The target was a GIY-YIG nuclease family protein from Bacteroidales, or possibly one domain of it: MKKNCWVYILRNESGEITIGFSVDMDEKFTEISMRKEKLYYLRPFEEPFDGLAHKHLLDSLSKDTINLLVRRNREQTEIYKEVFRKMQ

The starting binder was a 121-residue nanobody: QVQLQESGGGLVQAGGSLRLSCAASGTTFKINPFGWYRQAPGKEREFVAAISPSGITVYADSVKGRFTISRDNAKNTVYLQMNSLKPEDTAVYYCAVRVIDAGGLTSHKYWGQGTQVTVSS

Structure prediction before any mutation:
Amino acid sequence: MKKNCWVYILRNESGEITIGFSVDMDEKFTEISMRKEKLYYLRPFEEPFDGLAHKHLLDSLSKDTINLLVRRNREQTEIYKEVFRKMQ
Amino acid sequence: QVQLQESGGGLVQAGGSLRLSCAASGTTFKINPFGWYRQAPGKEREFVAAISPSGITVYADSVKGRFTISRDNAKNTVYLQMNSLKPEDTAVYYCAVRVIDAGGLTSHKYWGQGTQVTVSS
Repeated sequence: MKKNCWVYILRNESGEITIGFSVDMDEKFTEISMRKEKLYYLRPFEEPFDGLAHKHLLDSLSKDTINLLVRRNREQTEIYKEVFRKMQ
Repeated sequence: QVQLQESGGGLVQAGGSLRLSCAASGTTFKINPFGWYRQAPGKEREFVAAISPSGITVYADSVKGRFTISRDNAKNTVYLQMNSLKPEDTAVYYCAVRVIDAGGLTSHKYWGQGTQVTVSS
């Protein structure tokens, strides 16, 4: 409830990465689930500026660096995915 | 060294308009995300609007539809067009920039010194 926005990474069946920013992650999570896209990374921010800046930083990184960050953040991503899943 | 200079503040009647500017200078970084914040006396500094280098914008609910953030990347300058101003918009307005740190994995936030906006009834 204190988290006002989210940065996320999706991966499709061919392995293509989409980096996104959302101020309504409940609604975004529903869309992701319905489209059977894989949610690979999920990080909350209290301030929208910080989230938007984080999305921009991720857009500038190599695929290898993205993969390292995704792995490092895996536990937190799974925790937040379970939170959103329970709210469905 | 990153320096941010706000300008364009002043006294305006309710319902009026002002355009704030934020000129950025100094650093090895050319294009960065920018934001506007404001702080009224006795209150915490609050987010107003932000813009990414690619032009993605986000606004606080209290200003959505009335304020427009924009940027001129060639001049390293960010603008805040403020329309339909209300007395509640009275505050010192601060520009902020996020600059990617040398390691490329984190960023640091820098602040301007602020410009006063006063909206009278």

Numbering runs sequentially along each chain rather than following an antibody scheme. Every structure, gain, loss and tie described here was computed, not measured.

The site was mostly helical, centred on target residues P48 to L61. Target F49 was surrounded by the binder's P33, Y37, F47, A50, R98 and K109. CDR2 covered target F21, P48, L52 and H56, while CDR3 reached L57 and L61 and formed salt bridges to E47 and D50. Each mutant was built on the running best, initially this design.

For the first mutant, I31Y/P33A/A50G/A96K, the predicted outcome was a large loss. The binder's P33 and A50 had rested against target F49, with A96 at its edge and I31 grazing target H56. No reliable complex emerged. Trimming nonpolar contacts while putting a charge near an aromatic ring may have spoiled the fit.

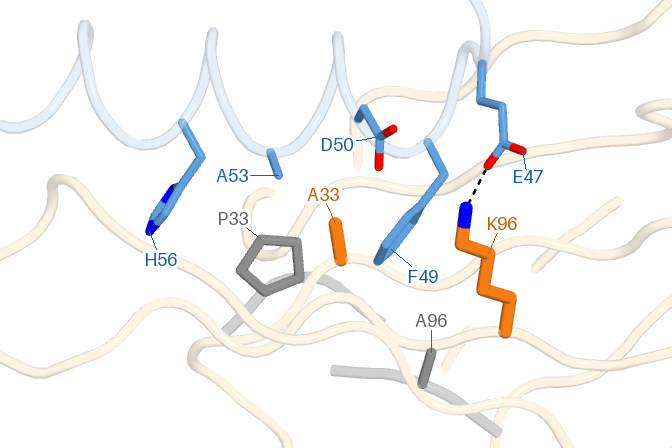
P33A and A96K near target F49, A53 and H56, with old side chains in gray, new ones in orange and target residues in blue. These views use one predicted model apiece and draw its polar contacts as dashes; the discussion ignores those that don't recur across predictions.

I56E/R98I outperformed the starting design in the predictions and became the running best. In CDR2, E56 traded contact with target L52 for a salt bridge to K55, despite lying near the like-charged D59. In CDR3, I98 still touched target F49 and A53 but gave up arginine's salt bridge to D50. The binder also loosened its hold on target E47. The new charge pair, a more hydrophobic neighbour for F49, or both may have outweighed those losses.

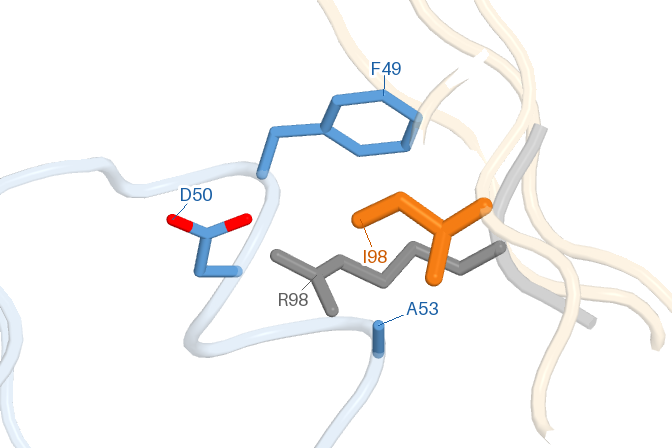
R98I beside target F49, D50 and A53.

I31L/G35N seemed to hurt modelled binding badly, leaving no dependable pose. Both original CDR1 residues had only brushed the target, I31 at H56 and G35 at F49. Glycine has no side chain, so its contribution may have been to leave room for the ring.

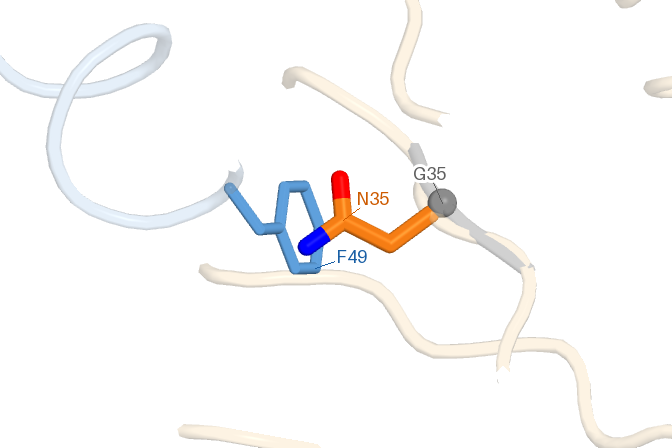
G35N near target F49, with the mutant laid onto the earlier design's pose.

With P33M/F34Y/S52W/E56Q, the binder was predicted to hold the target far less tightly, and it could not be placed with confidence. The substitutions added bulk near target F49 and L52 and removed the charge that had paired with target K55. Any of these could have contributed.

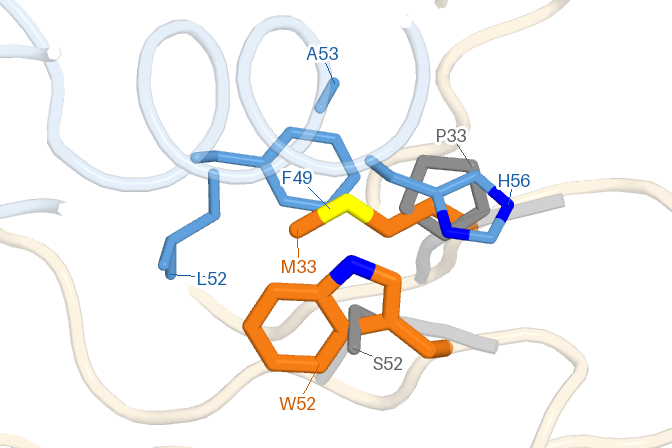
P33M and S52W among target F49, L52, A53 and H56.

P33Y/A96F came out as strongly affinity-reducing in the calculations, again without a trustworthy pose. The compact P33 had met target F49 and A53, and A96 had skimmed F49. Aromatic rings can stack favourably, but there may have been no space for more here.

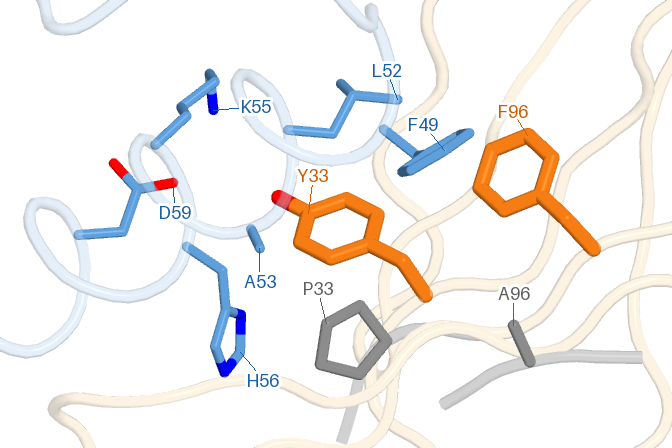
P33Y and A96F near target F49, L52, A53 and H56.

As for G35P/E56K, predicted binding got much worse, and no convincing complex formed. Proline constrained the binder's backbone near target F49, while lysine put a positive charge where glutamate had paired with target K55. Distortion and repulsion were both plausible causes.

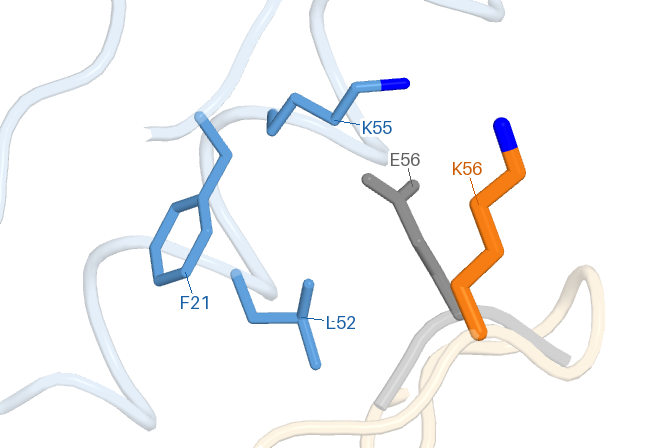
E56K near target F21, L52 and K55, with the mutant laid onto the earlier design's pose.

Against the running best, P33I/F34M was a predicted loss. I33 kept proline's contacts with target F49 and A53 and added L52, while M34, like the phenylalanine before it, only grazed F49. The contacts did not explain the decline, though the substitutions may have changed how CDR1 was supported.

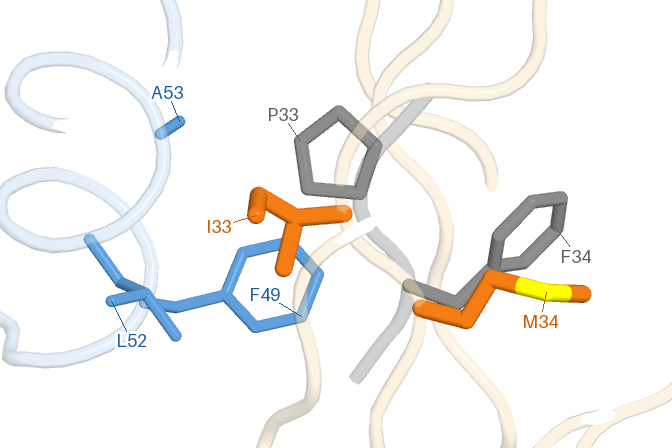
P33I and F34M beside target F49, L52 and A53.

S52A/V58D/I100S/G104S fell far short of the running best in the modelling. The binder's V58 had nestled against target F21 and P48, whereas D58 made only glancing contacts. A52 still met target L52, S100 lay against target L57, and S104 had no steady partner. Contacts to target E47 returned without rescuing the mutant. A charge on the hydrophobic F21 and P48 patch was the likeliest culprit.

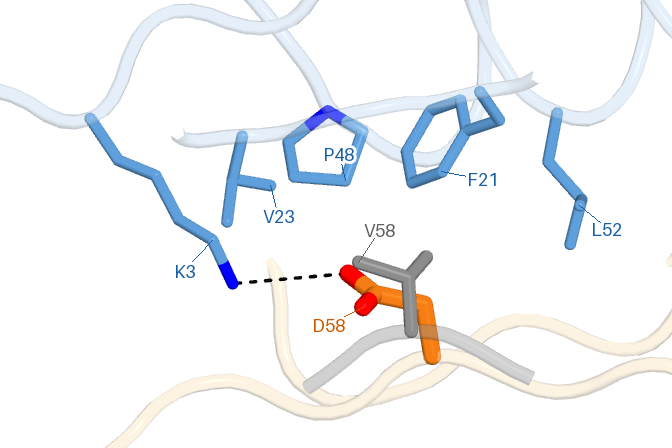
V58D near target F21, P48 and L52.

A102L/G104R seemed to help predicted binding and took over as the running best. In CDR3, A102 had lacked a steady contact, but the longer leucine reached target S60. R104 found no lasting partner, where glycine had brushed target L57. Elsewhere, the binder's L105 settled against target L61, and I31 gained a backbone hydrogen bond to target H56. The pair may have seated CDR3 better along the helix.

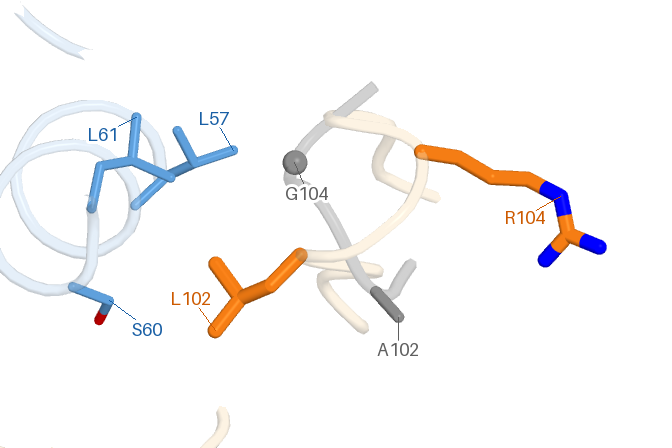
A102L and G104R near target L57, S60 and L61, with the old binder laid onto the new pose.

With P33T/A50M/V58S/V97F, the binder was expected to bind far more weakly, and its position became uncertain. Binder residues 50 and 97 grew beside target F49, residue 33 lost its ring beside target A53, and residue 58 turned polar against target F21 and P48. Crowding and lost hydrophobic contact could both have mattered.

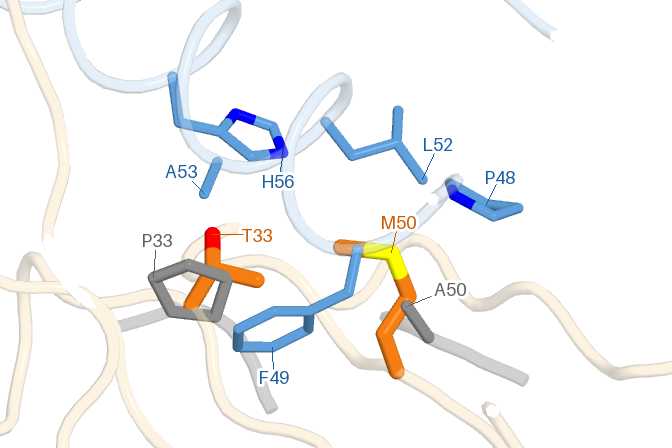
A50M and P33T near target P48, F49, L52 and A53.

The modelling classed P33E/G35L/A50W/E56H as sharply affinity-reducing and gave no reliable pose. Leucine and tryptophan replaced tiny residues next to target F49, probably crowding it. The mutant also put a charge near target A53 and removed the acidic partner of target K55.

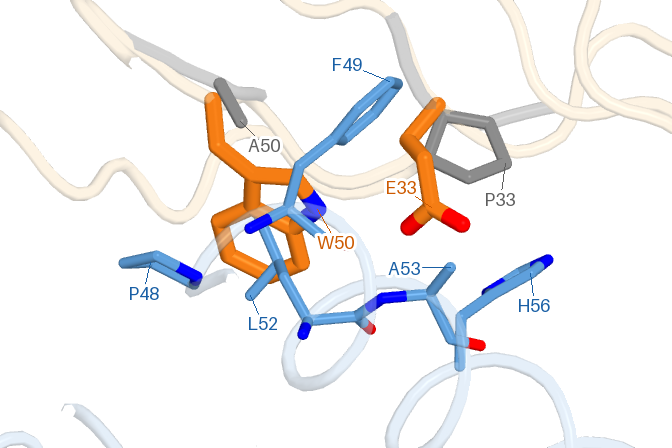
P33E and A50W near target F49, L52 and A53, with the mutant laid onto the earlier design's pose.

When it came to I51L/I98L, computed binding got worse. Binder residue 51 still skimmed target L52, and residue 98 still met target F49 and A53, so the contacts offered no explanation. Isoleucine branches closer to the backbone than leucine does, which may have suited the local shape at either position.

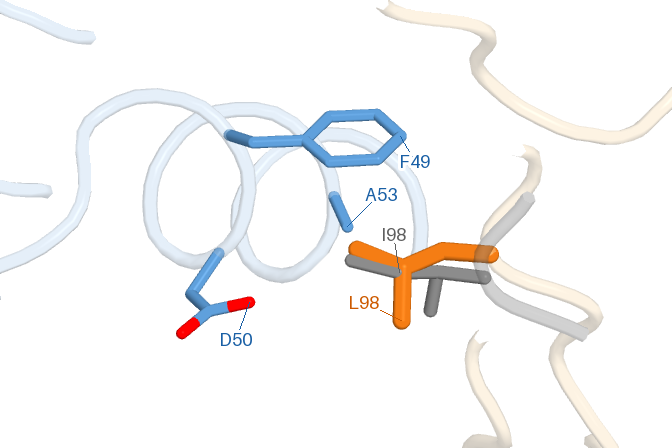
I98L beside target F49, D50 and A53.

The predicted result for P53H/V97P was a large loss, with no credible complex. The binder's P53 had leaned on target H56, and V97 had lain at the edge of target F49. Removing a proline from CDR2 and adding one at the base of CDR3 could have reshaped either loop.

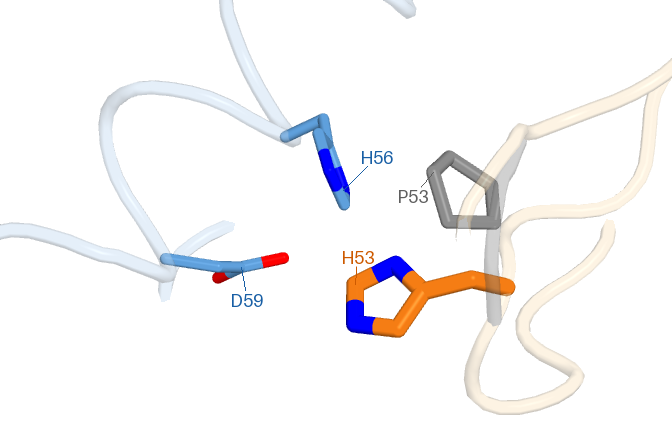
P53H near target H56 and D59.

G35H/I98P underperformed the running best by a wide computed margin and found no dependable pose. Histidine added a ring where glycine had left space beside target F49. Proline replaced the isoleucine covering target F49 and A53 and removed a backbone hydrogen bond donor. Either could have disrupted the fit.

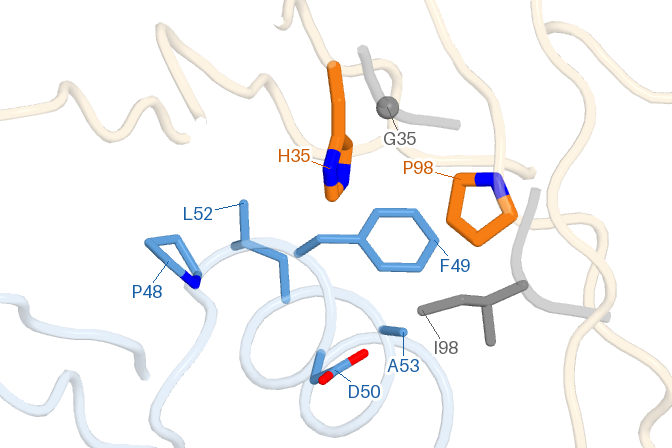
I98P and G35H around target F49 and A53.

P53T/E56M seemed to hurt binding in the predictions. T53 stayed against target H56 and added a hydrogen bond to it. M56 spread across target F21, L52 and K55 but could not form a salt bridge. The added contacts apparently did not make up for losing the charge pair, proline's rigidity, or both.

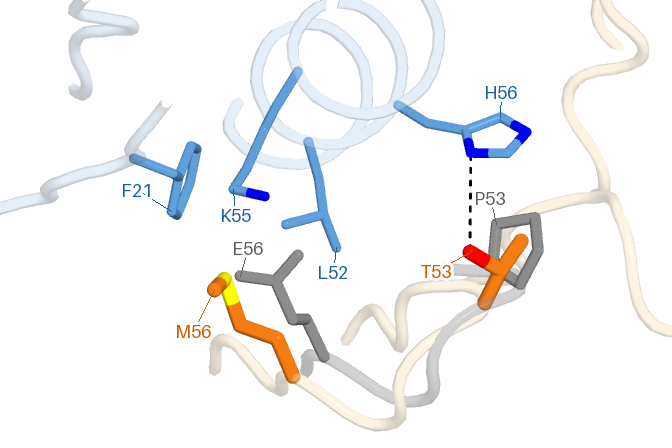
E56M and P53T beside target F21, L52, K55 and H56.

With S52H/P53V/A96G/L102T, the modelled binder held on far less tightly and shifted its pose. H52 extended from target L52 to F21 and K55, but V53 only grazed target H56, and T102 lost target S60. G96 remained marginal at target F49. Despite some new contacts, the binder's F47 and A50 both came away from F49, suggesting that the shift had opened up the centre of the interface.

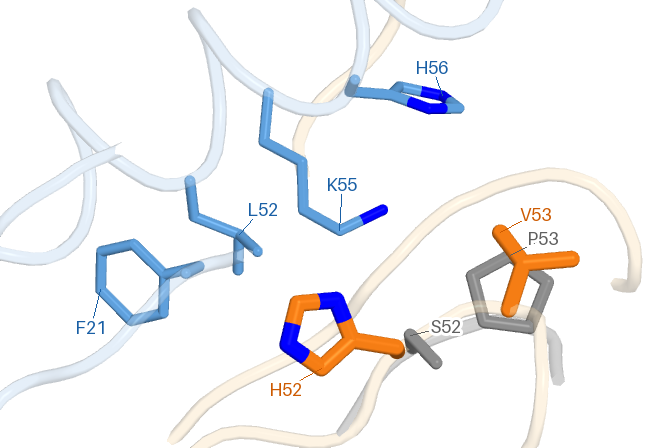
S52H and P53V near target F21, L52, K55 and H56, with the old binder laid onto the new pose.

S52T/S54T/I100L/T106S was computed to be affinity-enhancing and became the running best. T52 kept target L52 and added H56, which T54 now brushed too. L100 stayed against target L57, and position 106 still had no steady contact. The binder's V58 gained target L52, while I31 lost its hydrogen bond to H56. Threonine's extra methyl group may have filled small gaps, though no substitution was tested alone.

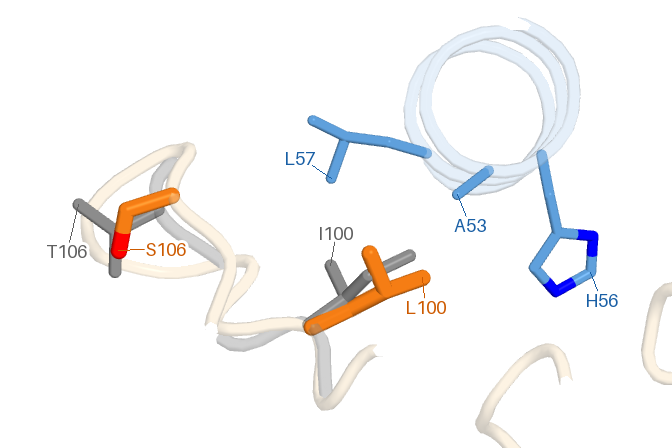
I100L and T106S, shown with target A53, H56 and L57.

As for I31L/I98R, predicted binding stayed about where it was, and the running best was kept. L31 grazed target H56 as isoleucine had. R98 maintained contact with target F49 and A53 and restored the salt bridge to D50, while the binder's P33 gained target H56. In hindsight, the tie suggested that I56E had mattered more than R98I, and that G35N was the harmful half of I31L/G35N, although the backgrounds differed.

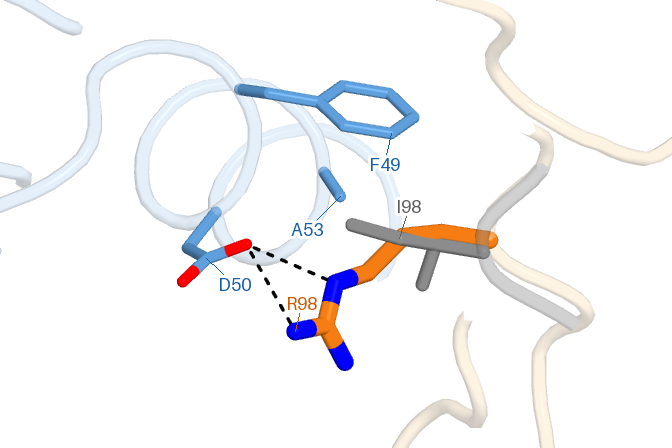
I98R beside target F49, D50 and A53.

The best design overall combined I56E/R98I, A102L/G104R and S52T/S54T/I100L/T106S. It had a confidently modelled interface and was predicted to bind far better than the start: QVQLQESGGGLVQAGGSLRLSCAASGTTFKINPFGWYRQAPGKEREFVAAITPTGETVYADSVKGRFTISRDNAKNTVYLQMNSLKPEDTAVYYCAVIVLDLGRLSSHKYWGQGTQVTVSS

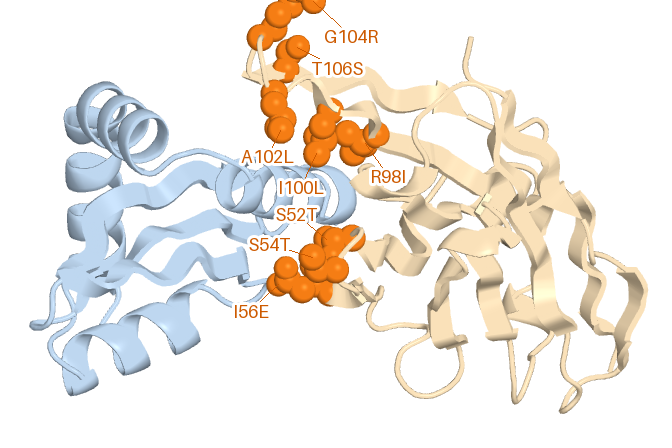
The final complex, with the target in pale blue, the binder in pale orange and side chains that differ from the start as orange spheres.

The predictions favoured a binder that cradled target F49 without crowding it. That meant Y37, F47 and K109 around the ring, small residues at 35, 50 and 96, and proline at 33 beside target A53. Isoleucine or arginine served at 98, while Y37 and K109 also gave target E47 and D50 polar partners.

In CDR2, the favoured set was a modest threonine at 52 against target L52 and H56, proline at 53 against H56, glutamate at 56 opposite K55, and a hydrophobic valine at 58 over F21 and P48. In CDR3, leucines at 100, 102 and 105 covered target L57, S60, L61 and T65.

Because substitutions always came in groups, the warnings are patterns rather than verdicts on single residues. The predictions disfavoured mutants that added bulk around target F49, replaced the binder's P33, G35 or P53, introduced new prolines, made position 58 polar, or removed the negative charge facing target K55.